A binder for this site on the thioredoxin domain-containing protein from Hymenobacter has to cover hydrophobic side chains while accommodating the charged ones around them. Burying the former usually helps, whereas stripping water from a charge is costly unless it finds a partner. All structures and binding effects described here were predicted by computation, not measured.

Target: MRILDTHDEVLRRLTHERQKVFAKFTSDNCPTCEQLTKPFIRLSDDPAFENILFVRLNSEENPVAKQMMQEKVAPFFVSYCQGQLLECDTLFTEEEVKNMILRLRHYMPKAS

Starting binder: MRLKEEVRRQMERVEEFFENGEISARNYFFTAYFIFMQLSQEAKSNDEKEKIRERANAEYRKLAKSEDPEEFRRAGRIIFSLVEEYLRLVR

Co-folded model of the target and the binder:
Amino acid sequence: MRILDTHDEVLRRLTHERQKVFAKFTSDNCPTCEQLTKPFIRLSDDPAFENILFVRLNSEENPVAKQMMQEKVAPFFVSYCQGQLLECDTLFTEEEVKNMILRLRHYMPKAS
Amino acid sequence: MRLKEEVRRQMERVEEFFENGEISARNYFFTAYFIFMQLSQEAKSNDEKEKIRERANAEYRKLAKSEDPEEFRRAGRIIFSLVEEYLRLVR
Repeated sequence: MRILDTHDEVLRRLTHERQKVFAKFTSDNCPTCEQLTKPFIRLSDDPAFENILFVRLNSEENPVAKQMMQEKVAPFFVSYCQGQLLECDTLFTEEEVKNMILRLRHYMPKAS
Repeated sequence: MRLKEEVRRQMERVEEFFENGEISARNYFFTAYFIFMQLSQEAKSNDEKEKIRERANAEYRKLAKSEDPEEFRRAGRIIFSLVEEYLRLVR
């Protein structure tokens, strides 16, 4: 499965099991979330990102993500390396999403 | 104490990412805020923890319509200092 639909507790476990995790938080009634659905799937299938686990969460199950999305009506994205969060933001375009994934891909963890 | 060490490592990596120009000031703030909100997401709280949470939320509200990178940078630094304050109350 290229994208794992999951919940916050499972996500926390997965970030410690995989070196690199890229998570999308989405909600109902979010046109930008829908516009980015196919691009997110396409990026998850890109061989350039095969060492990144792509994960999807409903923001209703994560109060922090829900609060982060309230003013923007856009999906919230988070990148992790070795269990540690690197960055997150609400993103609006496929280019912004790809750039965040590229930053994750290029990140060199220390003393791993 | 694994939790405190893990959070501090997250903060250090995010600070490095920002200082190296890898993420924007906006990205820096939202990342700091997300780290804090995840840390402070507890079933049980007290007045001191709630005051720190309110200070973090006040920073978020100040930036609701901001497009100024310097405001985001300063707020991000404030959030990370609040993370340190909160960690002193944990275990």

The helical binder lay across the target strand running from Q84 to T90 and the helix bearing target V64 and M68. Each design was built on the running best and compared with it. Changed residues always belong to the binder.

The first design combined Q10N and F34R. Q10 grazed target G83, Q84 and L85, while F34, in helix 2, sat against target V64, F76, V78, L85 and C88. The pair was computed to be strongly unfavorable. No reliable binding pose emerged, plausibly because arginine brought a charge into a hydrophobic pocket.

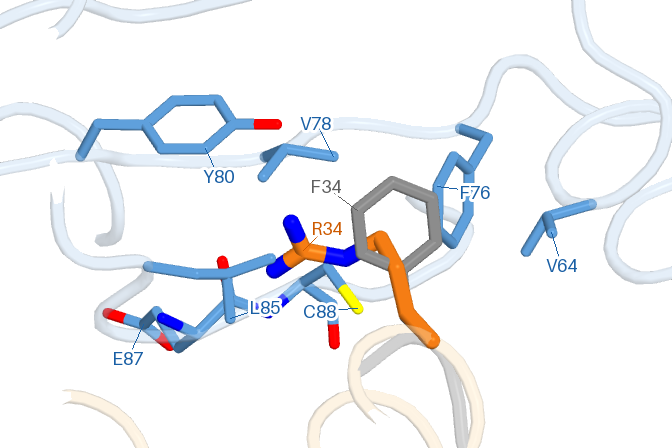
F34R overlaid on the earlier pose near target V64, F76 and L85, with the old side chain gray, the new one orange and target residues blue. These views use one predicted model apiece and draw its polar contacts as dashes; a bond that most other predictions lack is treated as absent in the text.

L3R and I23M changed two loop residues: L3 had no consistent target contact, and I23 rested on target E87. The score was essentially unmoved. Methionine kept that contact and R3 lay near target R12, a like charge, so both positions seemed to have some latitude.

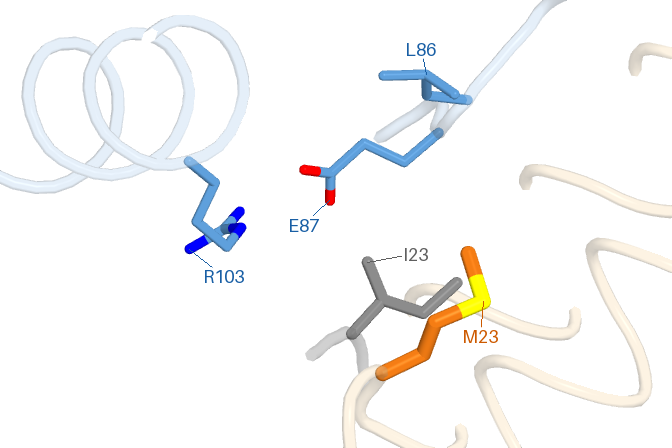
I23M beside target L86, E87 and R103.

M37L and Q38R altered helix 2, where M37 contacted target V64 and Q38 brushed target V64 and Y80. This design was inferior by the score. Its pose was uncertain, leaving open whether the branched leucine or the added charge was responsible.

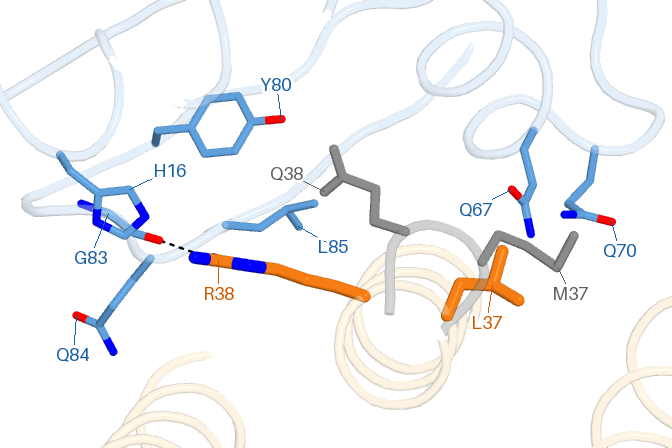
M37L and Q38R with target Q67, Y80 and L85.

I23Y and N27Y put rings in place of I23, which leaned on target E87, and N27, which hydrogen-bonded to it. The combination was computed to be unfavorable and could not be placed confidently. The tyrosines may have crowded the strand.

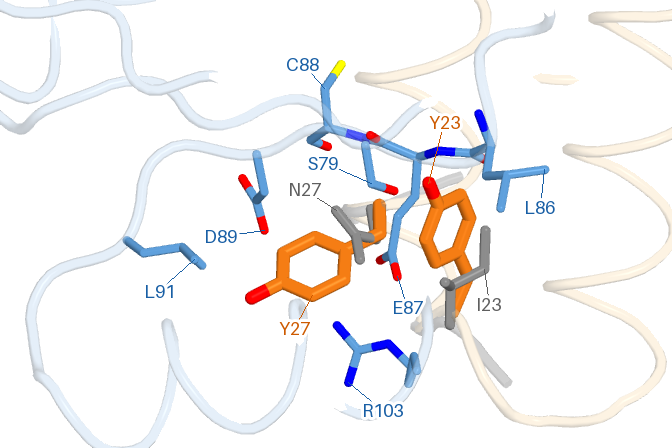
I23Y and N27Y overlaid on the earlier pose near target E87, D89 and R103.

R26K was paired with F34A. R26 had a salt bridge to target D89 and a hydrogen bond to target T90, though it lay near the positive target K72; F34 occupied the hydrophobic pocket. The result was far inferior by the score, with no dependable pose. Alanine would leave the pocket largely empty, and lysine might not reproduce arginine's bonds.

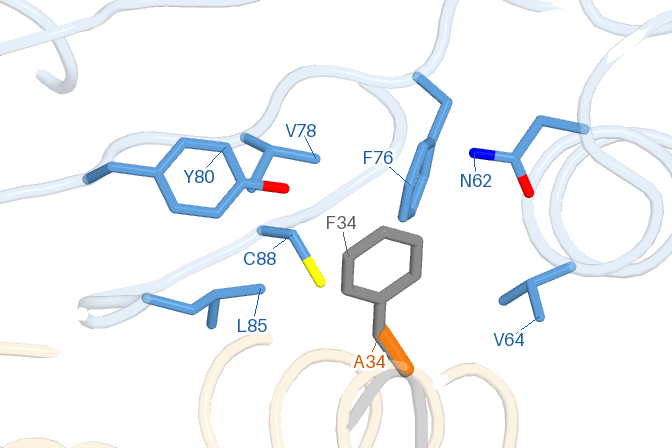
F34A overlaid on the earlier pose among target V64, F76 and L85.

Q10E alone added a negative charge in helix 1, where glutamine skimmed target G83 to L85. It was computed to be about neutral. E10 only just reached target G83, suggesting a peripheral position.

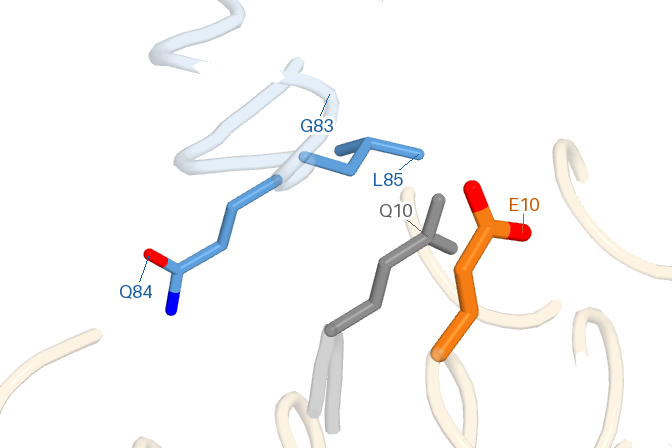
Q10E near target G83, Q84 and L85.

Q10E then returned with N27A, which removed the hydrogen bond to target E87. This design was far superior by the score and became the running best. A27 nestled against target D89, as did R26, and binder F30 reached target K72 and F76. Since Q10E alone had done little, N27A probably supplied the gain, perhaps by letting helix 2 settle more snugly against the strand.

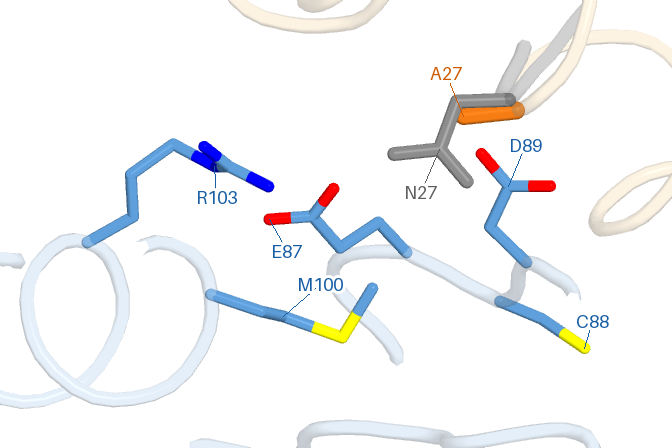
N27A facing target E87, C88 and D89.

A27W and T31N came next. A27 touched target D89, while T31 contacted target L85 and hydrogen-bonded to the backbone of target C88. Together they were computed to be very unfavorable, and the pose became unreliable. Tryptophan likely needed too much room, though losing threonine could also have mattered.

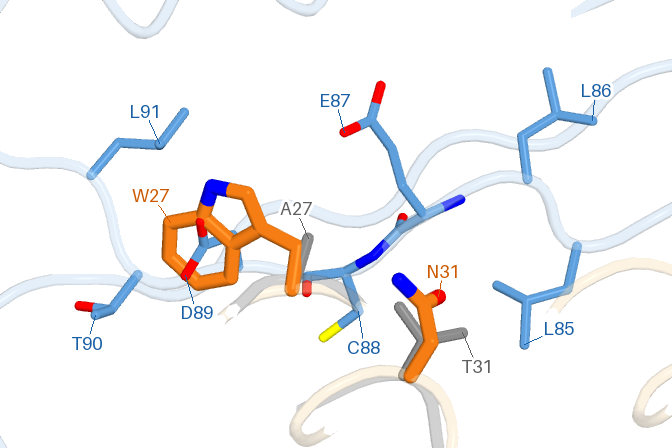
A27W and T31N overlaid on the earlier pose along target L85 to L91.

Q41D shortened and charged a helix 2 side chain lying against target V64. It proved inferior by the score. D41 kept the contact, but a carboxylate is presumably a poor neighbor for valine, and aspartate is a weak helix former.

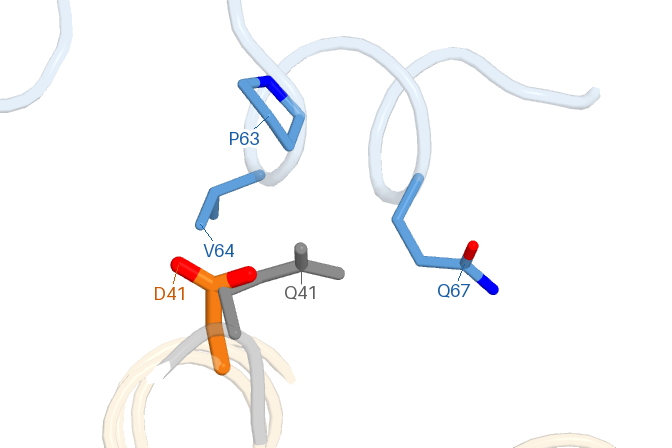
Q41D beside target P63, V64 and Q67.

R13D reversed the charge of a helix 1 residue resting on target Q84. The computed effect was strongly unfavorable. D13 scarcely reached Q84, and binder Y60 lost contact with target E71. Arginine's length, its charge or both appeared to matter.

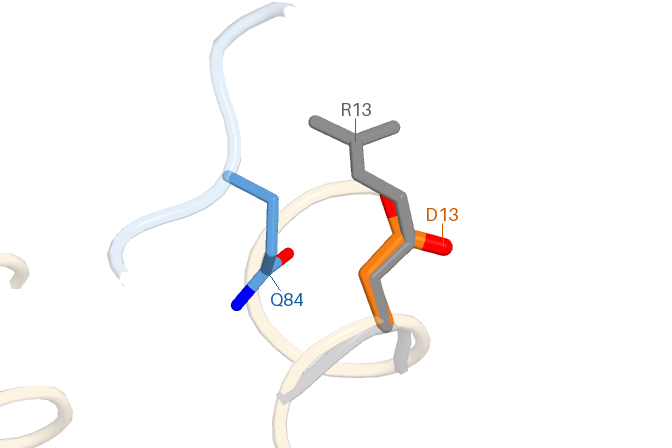
R13D near target Q84, with the old binder overlaid on the new pose.

E10Y and M37N replaced a glutamate grazing target G83 and L85 and a methionine then lying against target Q67. By the score, the design was much inferior. Without a trustworthy pose, the cost could not be divided between added bulk and lost hydrophobic surface.

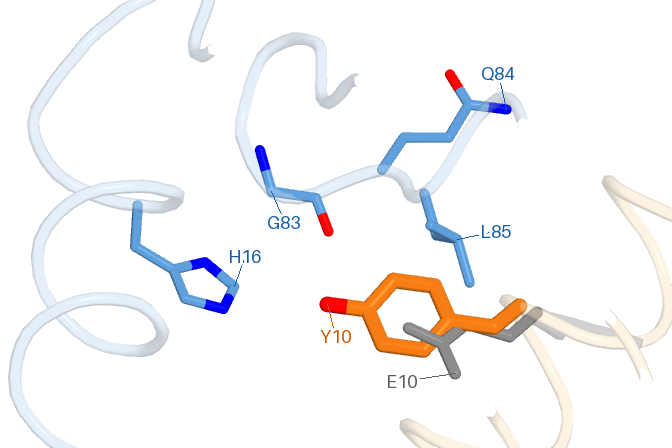
E10Y overlaid on the earlier pose near target G83, Q84 and L85.

F30N removed a helix 2 ring that contacted target M68, K72, F76, C88 and D89. The change was computed to be favorable and joined the running best. N30 still touched target M68 and hydrogen-bonded to target D89, while binder R26 gained a salt bridge to target E96. An amide probably suited the nearby carboxylate better than a ring did.

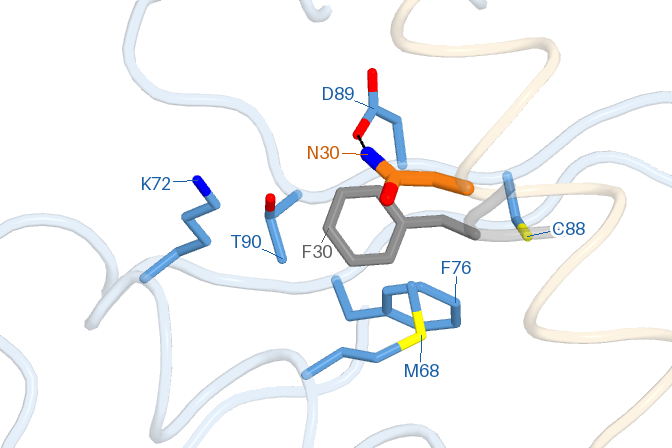
F30N among target M68, K72 and D89.

A27I was tested with F34H. A27 now lightly touched target E87 to D89, and F34 contacted target N62, V64, M68, F76, L85 and C88. The design came out far inferior by the score and lacked a credible pose. Isoleucine may have been too bulky, histidine too polar, or both.

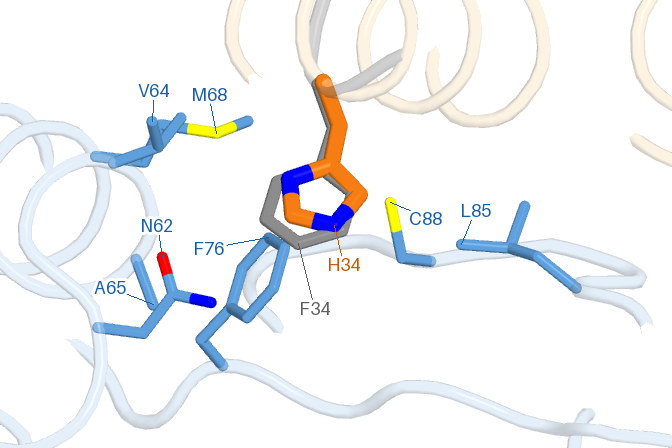
F34H overlaid on the earlier pose among target V64, M68, F76 and L85.

R13N and I35T shrank two side chains. R13 by now hydrogen-bonded to target Q84 and the backbone of target L85 and lay along target L86 and Y107; I35 contacted target L85. The pair was computed to be unfavorable. N13 retained only a bond to target Q84, and T35 hardly met target L85, so lost reach plausibly hurt at either position.

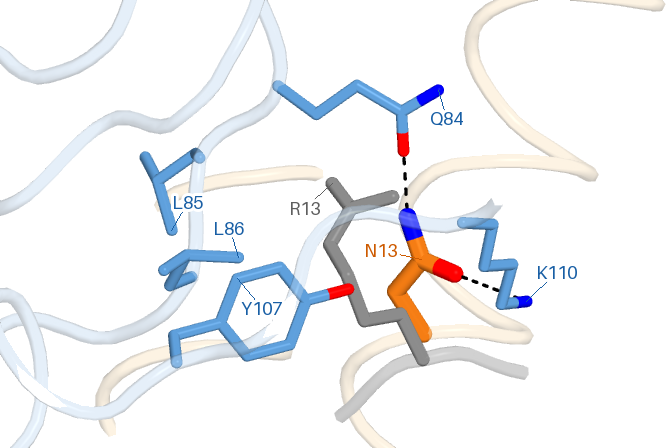
R13N with target Q84, L85, L86 and Y107.

N57I and A64V were in helix 3, where N57 brushed target Q67 and A64 made a backbone hydrogen bond to target K72. The design was superior by the score, and both changes entered the running best. I57 had no lasting target contact, but binder V64 kept the bond and added contact with target E71, which also gained a salt bridge from binder R61. That points toward valine, although neither change was tested alone.

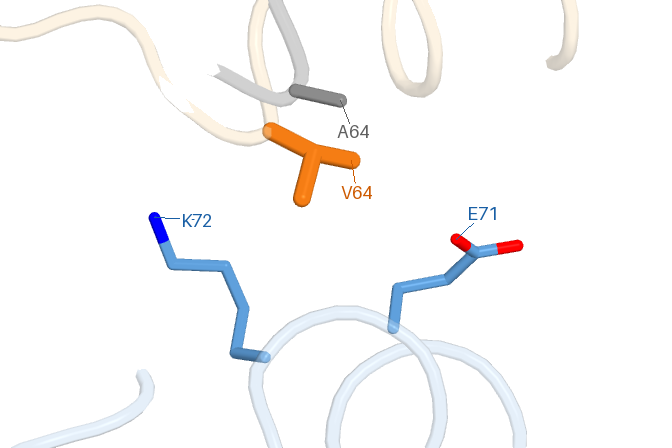
Binder A64V beside target E71 and K72.

N30H and F34H placed histidines at the hydrogen bond to target D89 and in the hydrophobic pocket. The computation found this highly unfavorable and gave no convincing pose. A polar ring in the pocket was again a suspect, so N30H could not be judged separately.

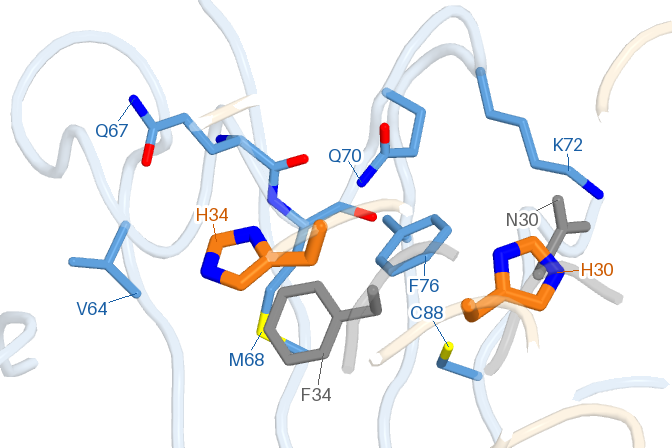
N30H and F34H near target V64, M68 and F76.

T31M and Q38N changed a threonine bonded to the backbone of target C88 and a glutamine then bonded to target N62. The outcome was far inferior by the score. M31 spread over target L85 to C88 and N38 touched target V64, but both hydrogen bonds vanished, as did binder E16's salt bridge to target K110. The added packing apparently could not replace them.

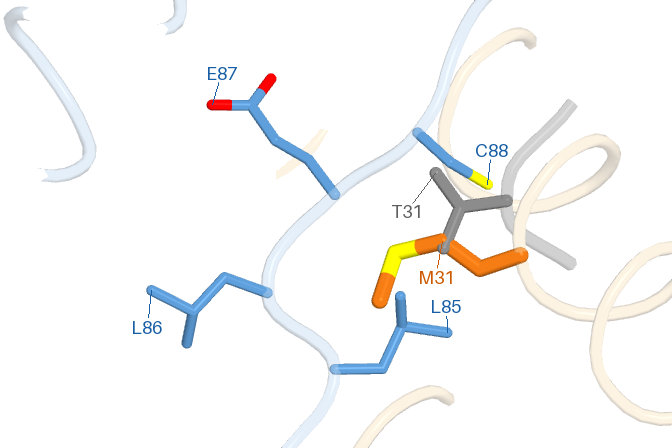
T31M along target L85 to C88.

Y33F deleted the hydroxyl from a helix 2 tyrosine that hydrogen-bonded to target Q67 and lay against target Q67 and M68. This was computed to be unfavorable. F33 kept only the M68 contact, suggesting that the hydroxyl's bond was useful.

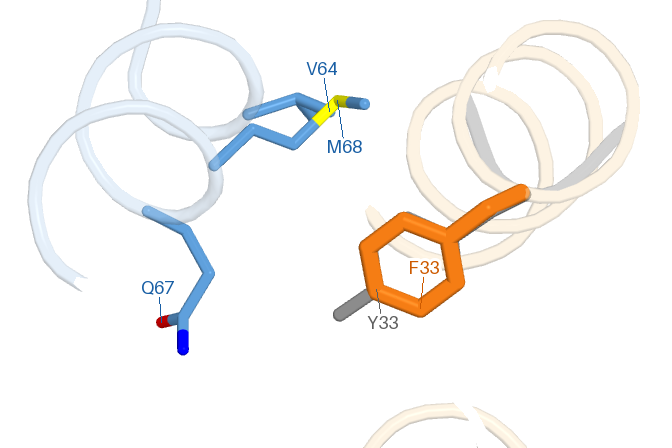
Y33F near target V64, Q67 and M68.

The best design overall carried Q10E, N27A, F30N, N57I and A64V. It was far superior to the start by the score, with a confidently predicted interface.

Final binder: MRLKEEVRREMERVEEFFENGEISARAYFNTAYFIFMQLSQEAKSNDEKEKIRERAIAEYRKLVKSEDPEEFRRAGRIIFSLVEEYLRLVR

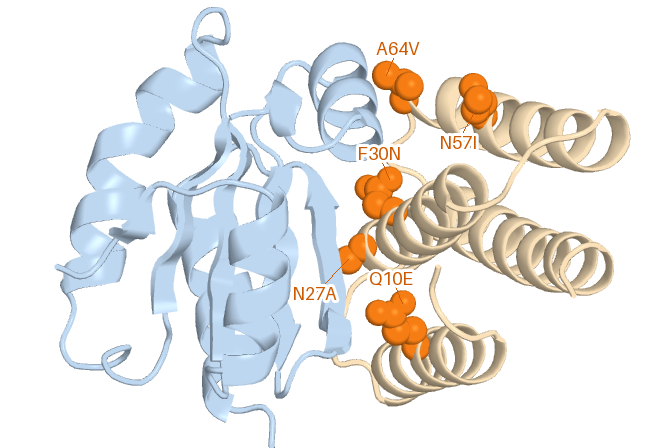
The final complex, with the target pale blue, the binder pale orange and side chains that differ from the start as orange spheres.

The predictions favored an interface centered on helix 2, with phenylalanine at binder position 34 filling the pocket around target V64, F76 and L85. Every replacement there fared badly, though always alongside another change. Nearby, they favored a small residue at 27, an amide at 30 for target D89, and tyrosine at 33 for target Q67. Less directly, they supported threonine at 31 for the target C88 backbone, arginine at 26 for target D89 and E96, and methionine at 37. On the flanks, they preferred a long arginine at 13 reaching target Q84, and possibly valine at 64 against target E71.

The things to avoid, by these predictions, were aspartate at binder positions 13 or 41 and, more tentatively, bulk at 27, small or polar residues at 34, and trading the hydrogen bond at 31 for extra hydrophobic contact.